A threonine near the end of a helix sat at the heart of this site, between an exposed patch of nonpolar side chains and a loop carrying an aspartate. The target was a beta-lactamase hydrolase-like protein from Marinobacter, and the binder was a nanobody whose variants were ranked one after another. All structures and outcomes here were computed, and statements about binding describe predicted interface quality without support from experiment.

Target sequence: MFATVCDYGHLFSKSIPGDEAVDLRKIDDRISVTPQIQIADLPAIASLGFKTLVANRPDNEEPGQPLMAGIEEAAREHGLQWVYMPVASGNISDDDVERFGAMIRTADAPVLAFCRSGTRCTVLWALSSAGETPAKEIFEKAQSAGYDISGIAPRLAQRAQKNS

Starting nanobody: QVQLQESGGGLVQPGGSLRLSCAASGTGTISDFMGWYRQAPGKERELVASINYNGNTRYAESVEGRFTISRDNVKNTLYLQMNSLKPEDTAMYYCRDWSSVSWGQGTQVTVSS

The predicted pose of the binder on its target:
């Protein structure tokens, strides 16, 4: 709010969104992940140089969640390409992984992917990287971004053998 | 979700050319990210070409230099121009909007002398 009697103006300025409001978790040079974003975050996302925005979260997971159609409109207004590729938490199919990997390789980079916490995005990235990136490096990049995905190690190994 | 219909397949001699088309139906438009896949008998489906809205493309190594993916955003149509066809290009070809989990019927390409 901008209202202002002069005594209160300085207090309200501290709530202005900016780069500090977007919790960017860099994976590598092509992709970063983040928790759920708000429509108001799109100018900052664009100014940071992202070219593609990916939603891995379906509409209506939580009350008060912004609609993906609204985020899509804002992304296009700021010149970002938009991908709606939702997956359910805990239920990521091999087809989801293949589409995500192909999308990352085709996208104008850098890519920002979001879901509720960033975890689904990170798992999709990790599984799609199997066989091309050593598993140790995959886990290190996820951990550096703040995600412990060690629980997918068996699936990661299976996909690496298939892609080798 | 956009419903897609592949066409343009057929029987062709080695060295020949075919142009595949992928038309959208319904009220939607094709998405920003589209791909052509193929599946030979007994093999897994593989991505052969992909394109984003701005025309950035990628190709499987086996088809690079011979195949060209393109899109017509006004006609809501995706194309695959296939030149210098080889017997190993024989497969069922599918287009796909990457917002979709479904596959269409595909169009058969058969390259034989």
């Amino acid at each position: 709010m901008f209202a202002t009697v002069c005594d209160y103006g300085h207090l309200f300025s501290k709530s202005i969104p900016g780069d500090e409001a977007v919790d960017l978790r860099k994976i590598d040079d092509r992709i970063s992940v983040t928790p759920q974003i708000q429509i108001a975050d799109l100018p900052a996302i664009a100014s940071l140089g992202f070219k593609t925005l990916v939603a891995n979260r379906p509409d209506n997971e939580e009350p008060g969640q912004p609609l993906m159609a609204g985020i899509e409109e804002a992304a296009r207004e700021h010149g970002l390409q938009w991908v709606y590729m939702p997956v359910a938490s805990g239920n990521i199919s091999d087809d989801d992984v293949e589409r995500f990997g192909a999308m990352i390789r085709t996208a104008d980079a850098p890519v920002l992917a979001f879901c509720r916490s960033g975890t689904r995005c990170t798992v999709l990235w990790a599984l799609s990287s199997a066989g091309e990136t050593p598993a140790k490096e995959i886990f290190e990049k996820a951990q550096s971004a703040g995600y412990d995905i060690s629980g997918i190690a068996p699936r990661l190994a299976q996909r690496a053998q298939k892609n080798s | 979700q956009v419903q897609l219909q592949e066409s343009g397949g057929g029987l062709v001699q080695p060295g020949g050319s075919l142009r595949l088309s992928c038309a959208a139906s319904g009220t939607g438009t094709i998405s920003d990210f589209m791909g052509w896949y193929r599946q030979a008998p007994g093999k897994e489906r593989e991505l052969v070409a992909s394109i984003n809205y701005n025309g950035n493309t990628r190709y499987a190594e086996s088809v690079e230099g011979r195949f060209t993916i393109s899109r017509d955003n006004v006609k809501n149509t995706l194309y695959l121009q296939m030149n210098s066809l080889k017997p190993e290009d024989t497969a069922m070809y599918y287009c796909r909007d990457w917002s979709s989990v479904s596959w269409g019927q595909g169009t058969q390409v058969t390259v034989s002398s």

Residues are numbered sequentially along each chain, not by an antibody scheme. In the starting model, the nanobody's CDR2 gathered around that threonine, target Thr106, and the neighbouring Asp108. Binder Ser50 and Asn52 hydrogen-bonded to the threonine, while binder Asn52, Asn54 and Asn56 did so to the aspartate. Phe33 of CDR1 lay against target Thr52, Gln81, Val83, Met103, Thr106 and Ala107, and Trp98 of CDR3 rested on the helix. Salt bridges joined binder Asp32 to target Arg76 and binder Arg96 to target Asp95.

Each trial made an edit to the incumbent, meaning the best design up to that point, and was judged against it.

## Trial 1: Ile51 to Ser

Changing Ile51 to Ser in CDR2 made the modelled interaction much weaker, and the starting design remained the incumbent. The isoleucine had only grazed target Thr106, yet the serine variant could not be placed on the target with confidence. So slight a contact does not explain the loss. Position 51 usually faces into a nanobody's core, so a small polar side chain may have left the neighbouring Ser50 and Asn52 poorly supported.

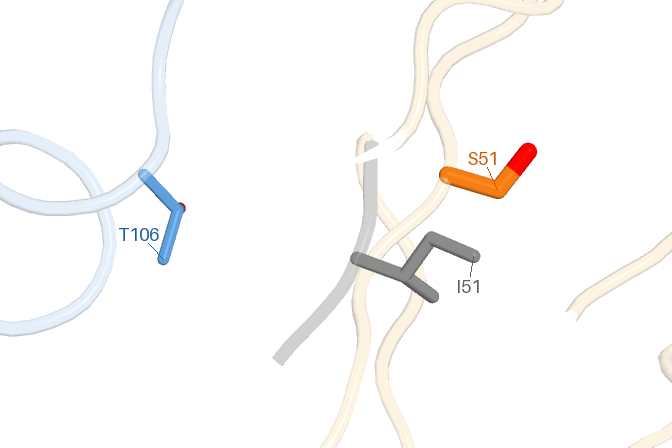
Binder Ile51 to Ser beside target Thr106, with the old side chain in gray, the new one in orange and the target residue in blue. The close-ups each come from a single predicted structure, whose polar contacts are dashed; the text follows the consensus of the predictions, so the two can differ.

## Trial 2: Asn52 to Asp

The edit of Asn52 to Asp, also in CDR2, weakened the modelled interaction greatly and was dropped. Asn52 had leaned on target Gln81 and formed hydrogen bonds with Asp108 and the backbone of Thr106. The variant gave no reliable binding geometry. Aspartate has almost the shape of asparagine, but its charged side chain cannot donate a hydrogen bond. It would also put negative charge beside target Asp108, which probably added to the cost.

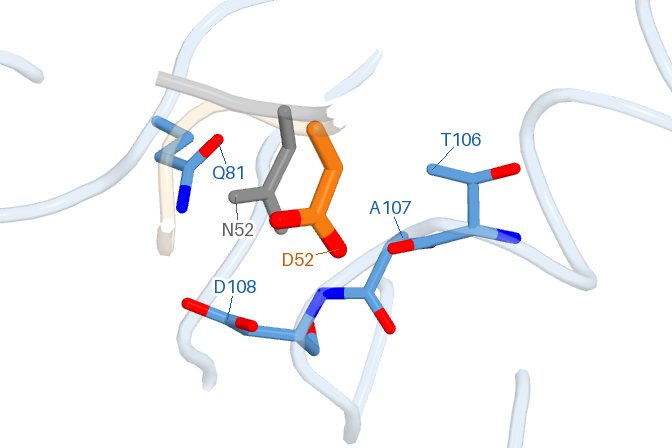
Binder Asn52 to Asp, with the variant laid onto the earlier design's pose, near target Gln81, Thr106, Ala107 and Asp108.

## Trial 3: Asp32 to Gly

With Asp32 changed to Gly in CDR1, the modelled interaction became far weaker, so the incumbent stood. The aspartate had formed a salt bridge with target Arg76, and without it the nanobody's position was uncertain. Glycine offers no side chain to pair with an arginine, and it makes a loop more flexible. Either effect could have contributed.

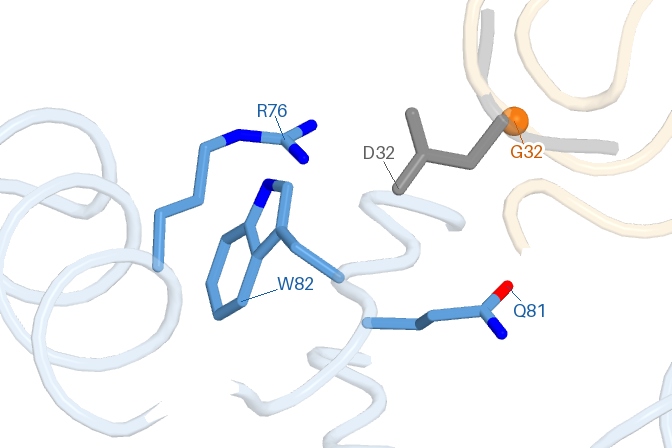
Binder Asp32 to Gly, overlaid on the earlier design's pose, with target Arg76, Gln81 and Trp82.

## Trial 4: Asn52 to Val

A much weaker modelled interaction followed the edit of Asn52 to Val, which was not kept. No dependable complex emerged to show what the valine touched. Valine is close to asparagine in size, but its branched hydrocarbon side chain cannot hydrogen-bond to target Asp108 or the Thr106 backbone. Together with the aspartate result, this suggested that the position needed the amide's chemistry and that filling the space was not enough.

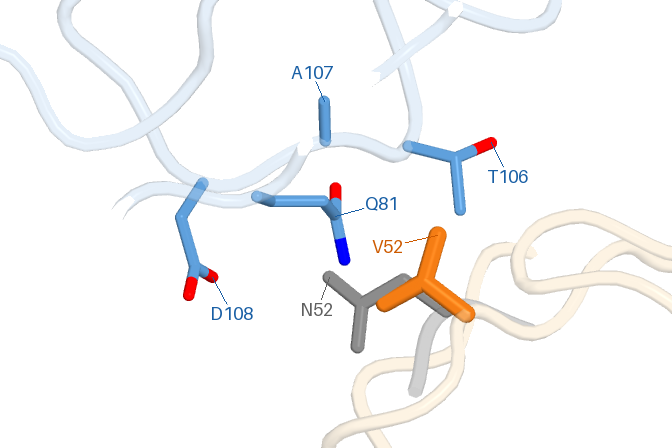
Binder Asn52 to Val among target Gln81, Thr106, Ala107 and Asp108.

## Trial 5: Trp98 to Thr

In CDR3, Trp98 to Thr left the modelled interaction far weaker, and the edit was set aside. The tryptophan had covered target Ala102, Met103 and Thr106, while its backbone hydrogen-bonded to target Arg99. The threonine variant had no trustworthy placement. A backbone bond does not in itself require a particular side chain, so the likelier cause was that threonine was too small to cover this face of the helix.

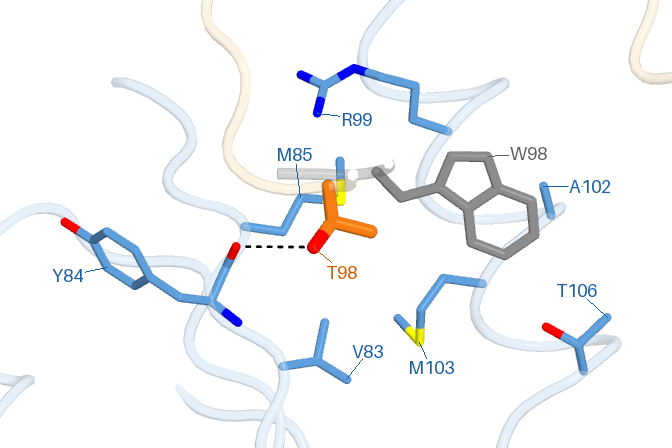
Binder Trp98 to Thr, with target residues including Met85, Arg99, Ala102, Met103 and Thr106.

## Trial 6: Ile51 to Met

The modelled interaction weakened sharply when Ile51 was changed to Met, leaving the incumbent as it was. Only a glancing contact with target Thr106 was directly at stake, but the complex could no longer be predicted with confidence. Methionine is hydrophobic and about as large as isoleucine, though unbranched and more flexible. Its failure suggested that shape mattered here, perhaps for holding CDR2 in place.

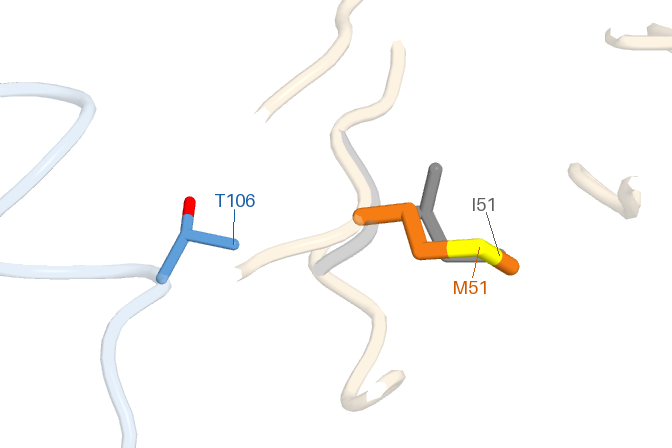
Binder Ile51 to Met beside target Thr106, with the variant superimposed on the earlier design's pose.

## Trial 7: Asp32 to His

Asp32 to His produced a far weaker modelled interaction and was discarded. The edit removed the carboxylate that had paired with target Arg76, and no convincing arrangement of the two proteins was found. Histidine is bulkier and mostly neutral, making it a poor substitute in a salt bridge. Since glycine and histidine both fared badly, the missing negative charge was the simplest shared explanation.

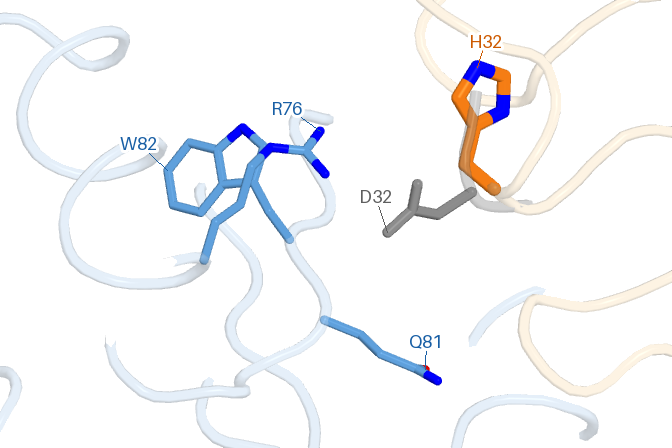
Binder Asp32 to His near target Arg76, Gln81 and Trp82.

## Trial 8: Arg58 to Val

Changing Arg58 to Val at the end of CDR2 made the modelled interaction much stronger, and this variant became the incumbent. The arginine had lain against target Arg105 and Thr106 and hydrogen-bonded to the Arg105 backbone. Valine kept the packing and gave up the bond. Elsewhere, binder Phe33 lost contact with target Gln81, and binder Asn56 lost its hydrogen bond to target Asp108.

These losses do not account for a gain. One plausible reading is that the binder's arginine had held a positive charge uncomfortably near target Arg105, whereas a short, neutral side chain could rest there without repulsion.

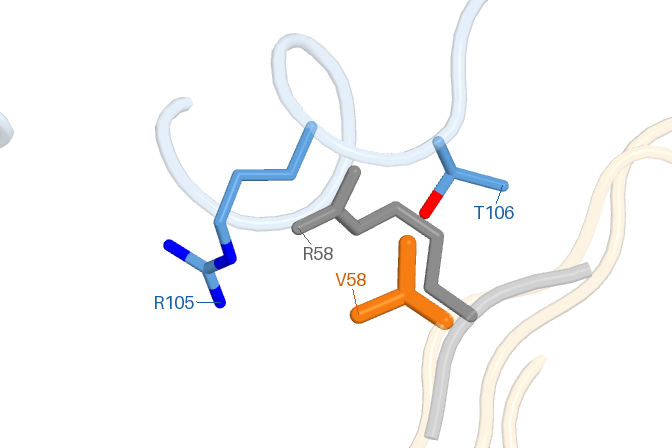
Binder Arg58 to Val next to target Arg105 and Thr106.

## Trial 9: Ile51 to Val

On the incumbent carrying Val58, Ile51 to Val weakened the modelled interaction and was not carried forward. Valine brushed target Thr106 just as isoleucine had, but the adjacent binder Ser50 no longer packed against that threonine. Valine keeps isoleucine's branch at the beta carbon and is one carbon smaller. That may have been enough to preserve the binding geometry while letting its neighbour shift.

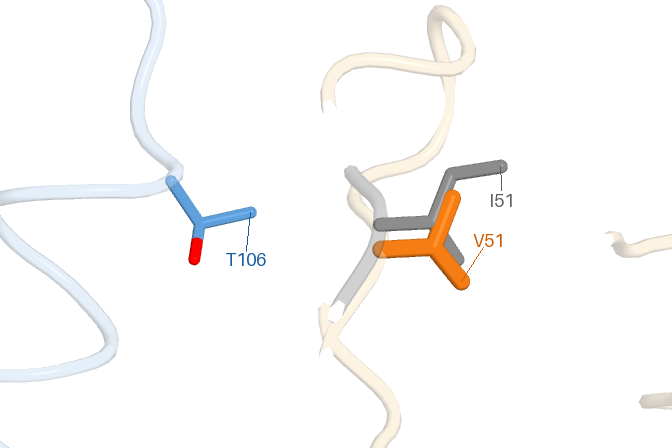
Binder Ile51 to Val, shown with target Thr106.

## Trial 10: Ile51 to Thr

Ile51 to Thr left the modelled interaction essentially unchanged, and the incumbent kept its isoleucine. Both side chains made only faint contact with target Thr106. Threonine is also beta-branched, which fitted the idea that shape counted for more than hydrophobicity at this position. The contacts did not reveal why it was tolerated better than the similarly shaped valine.

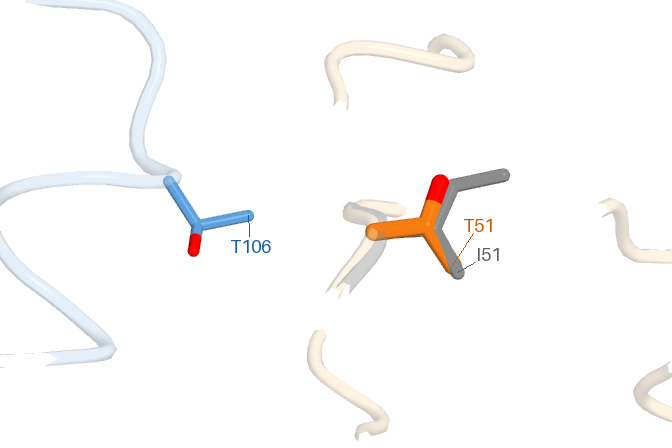
Binder Ile51 to Thr alongside target Thr106.

## Trial 11: Val101 to Glu

The modelled interaction grew stronger with Val101 to Glu in CDR3, and the edit joined Val58 in a new incumbent. The valine had skimmed target Arg99, while the glutamate lightly touched target Pro86 and formed no salt bridge. Over in CDR2, binder Asn52 gained a hydrogen bond to target Gln81. A charged side chain may have suited this peripheral position better than a hydrophobic one, or the nanobody may have settled a little differently. The glutamate's own contact was too slight to explain the gain.

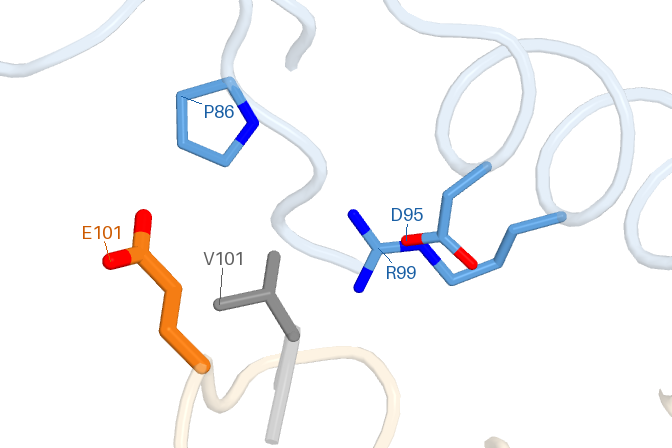
Binder Val101 to Glu with target Pro86, Asp95 and Arg99.

## Trial 12: Asn52 to Ser

Editing Asn52 to Ser made the modelled interaction far weaker, so the asparagine stayed. In the incumbent it had hydrogen-bonded to target Gln81, Asp108 and the Thr106 backbone. Serine made only marginal contact with Gln81 and Thr106, and a new salt bridge between binder Glu44 and target Lys162 did not make up the difference. Although polar, serine was probably too short to reach these partners. Like aspartate and valine, it lacked an amide able to link them.

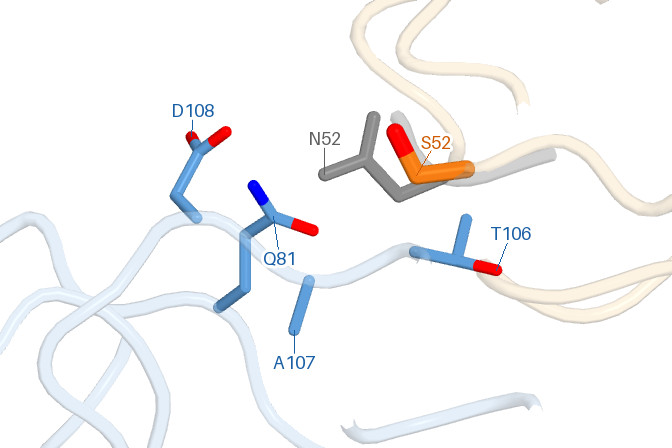
Binder Asn52 to Ser amid target Gln81, Thr106, Ala107 and Asp108.

## Trial 13: Asn56 to Gln

Asn56 to Gln in CDR2 greatly weakened the modelled interaction, and the incumbent was retained. The hydrogen bond from Asn56 to target Asp108, lost in trial 8, was present again in this incumbent's model. The glutamine variant could not be positioned reliably. Glutamine carries the same amide on a longer chain, so it may have fitted poorly in the loop or against the target. Because the bond came and went among well-ranked designs, its loss alone seemed an insufficient explanation.

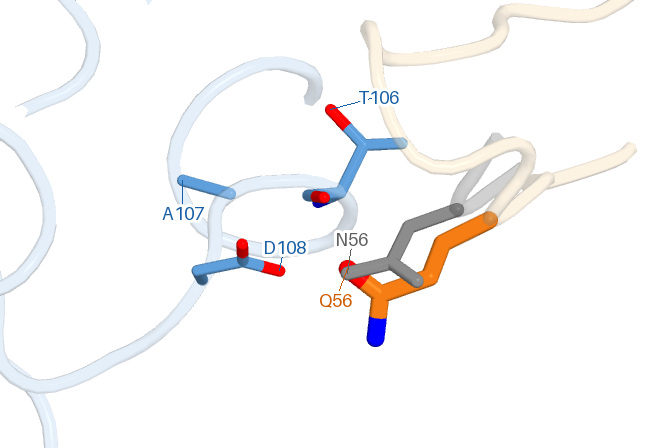
Binder Asn56 to Gln near target Thr106, Ala107 and Asp108.

## Trial 14: Ile51 to Trp

After Ile51 was changed to Trp, the modelled interaction was much weaker, and the edit was rejected. The isoleucine had again made little contact with target Thr106, and the variant yielded no credible complex. A large indole ring at a probably inward-facing position could have distorted CDR2. Across the variants at this position, only beta-branched side chains preserved a well-defined placement on the target.

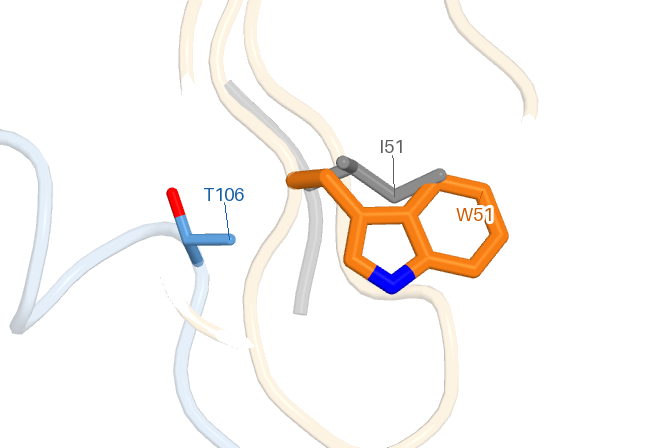
Binder Ile51 to Trp, placed onto the earlier design's pose, beside target Thr106.

## Trial 15: Trp98 to Phe

Trp98 to Phe strengthened the modelled interaction, and the variant took over as the incumbent. In the preceding design, the tryptophan had rested against target Met85, Arg99, Ala102 and Met103. Phenylalanine kept the packing on Ala102 and Met103, along with the hydrogen bond from its own backbone to Arg99. Tyr37 of the binder's framework now pressed against target Glu98 and hydrogen-bonded to it. Meanwhile, hydrogen bonds disappeared between binder Asn52 and target Gln81, and between binder Ser99 and the backbone of target Tyr84.

The smaller ring may have let the framework approach the helix while still covering a nonpolar patch that threonine could not.

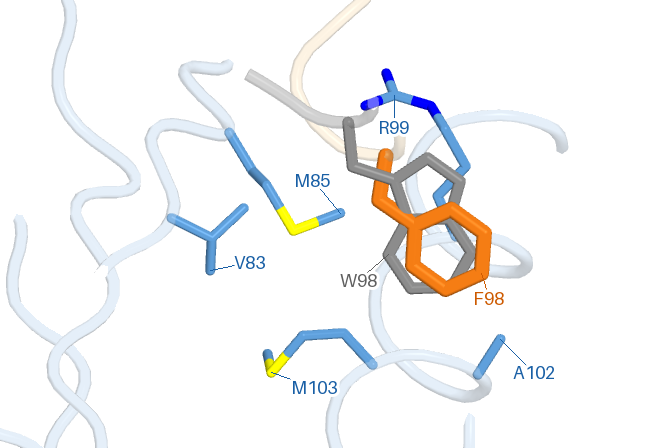
Binder Trp98 to Phe with target Val83, Met85, Arg99, Ala102 and Met103.

## The final design and what the predictions favor

The best design overall combined Arg58 to Val, Val101 to Glu and Trp98 to Phe. Its modelled interaction was much stronger than that of the starting nanobody, and its interface was predicted with confidence.

Final nanobody: QVQLQESGGGLVQPGGSLRLSCAASGTGTISDFMGWYRQAPGKERELVASINYNGNTVYAESVEGRFTISRDNVKNTLYLQMNSLKPEDTAMYYCRDFSSESWGQGTQVTVSS

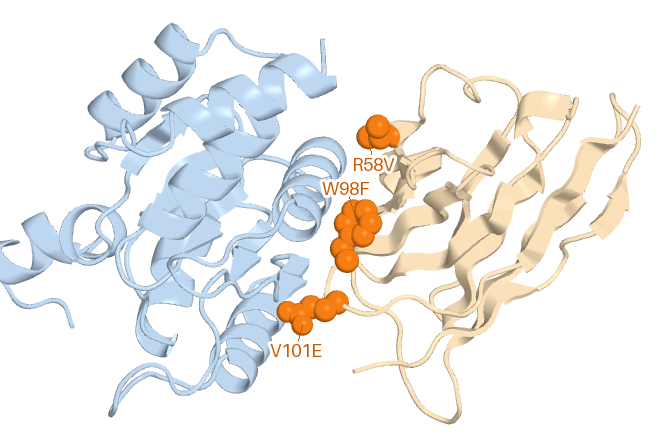
The whole final complex, with the target in pale blue, the binder in pale orange and the side chains that differ from the start as orange spheres.

The predictions favored a binder that covered the target's nonpolar patch with aromatic rings and matched the polar groups around it. Binder Phe33 and Phe98 provided the cover, both touching target Met103. At position 98, phenylalanine ranked above tryptophan, and threonine far below it. Binder Phe33, Tyr37, Ser50, Tyr53, Asn54 and Arg96 all contacted the target in the final model but were never edited, so their preferences remained untested.

Among the polar contacts, the models favored a negative charge at binder position 32, facing target Arg76, and asparagine at position 52, linking target Asp108 with the Thr106 backbone. They also preferred asparagine to glutamine at position 56. Beside target Arg105, a small neutral side chain at binder position 58 brought the largest predicted gain. At the rim, glutamate did better than valine at position 101, and position 51 did best with isoleucine or threonine despite hardly touching the target.

The predictions argued against removing the acid at binder position 32, replacing the amide at 52 even with a residue of similar size, lengthening 56, keeping arginine at 58, losing the ring at 98, and giving up the beta branch at 51.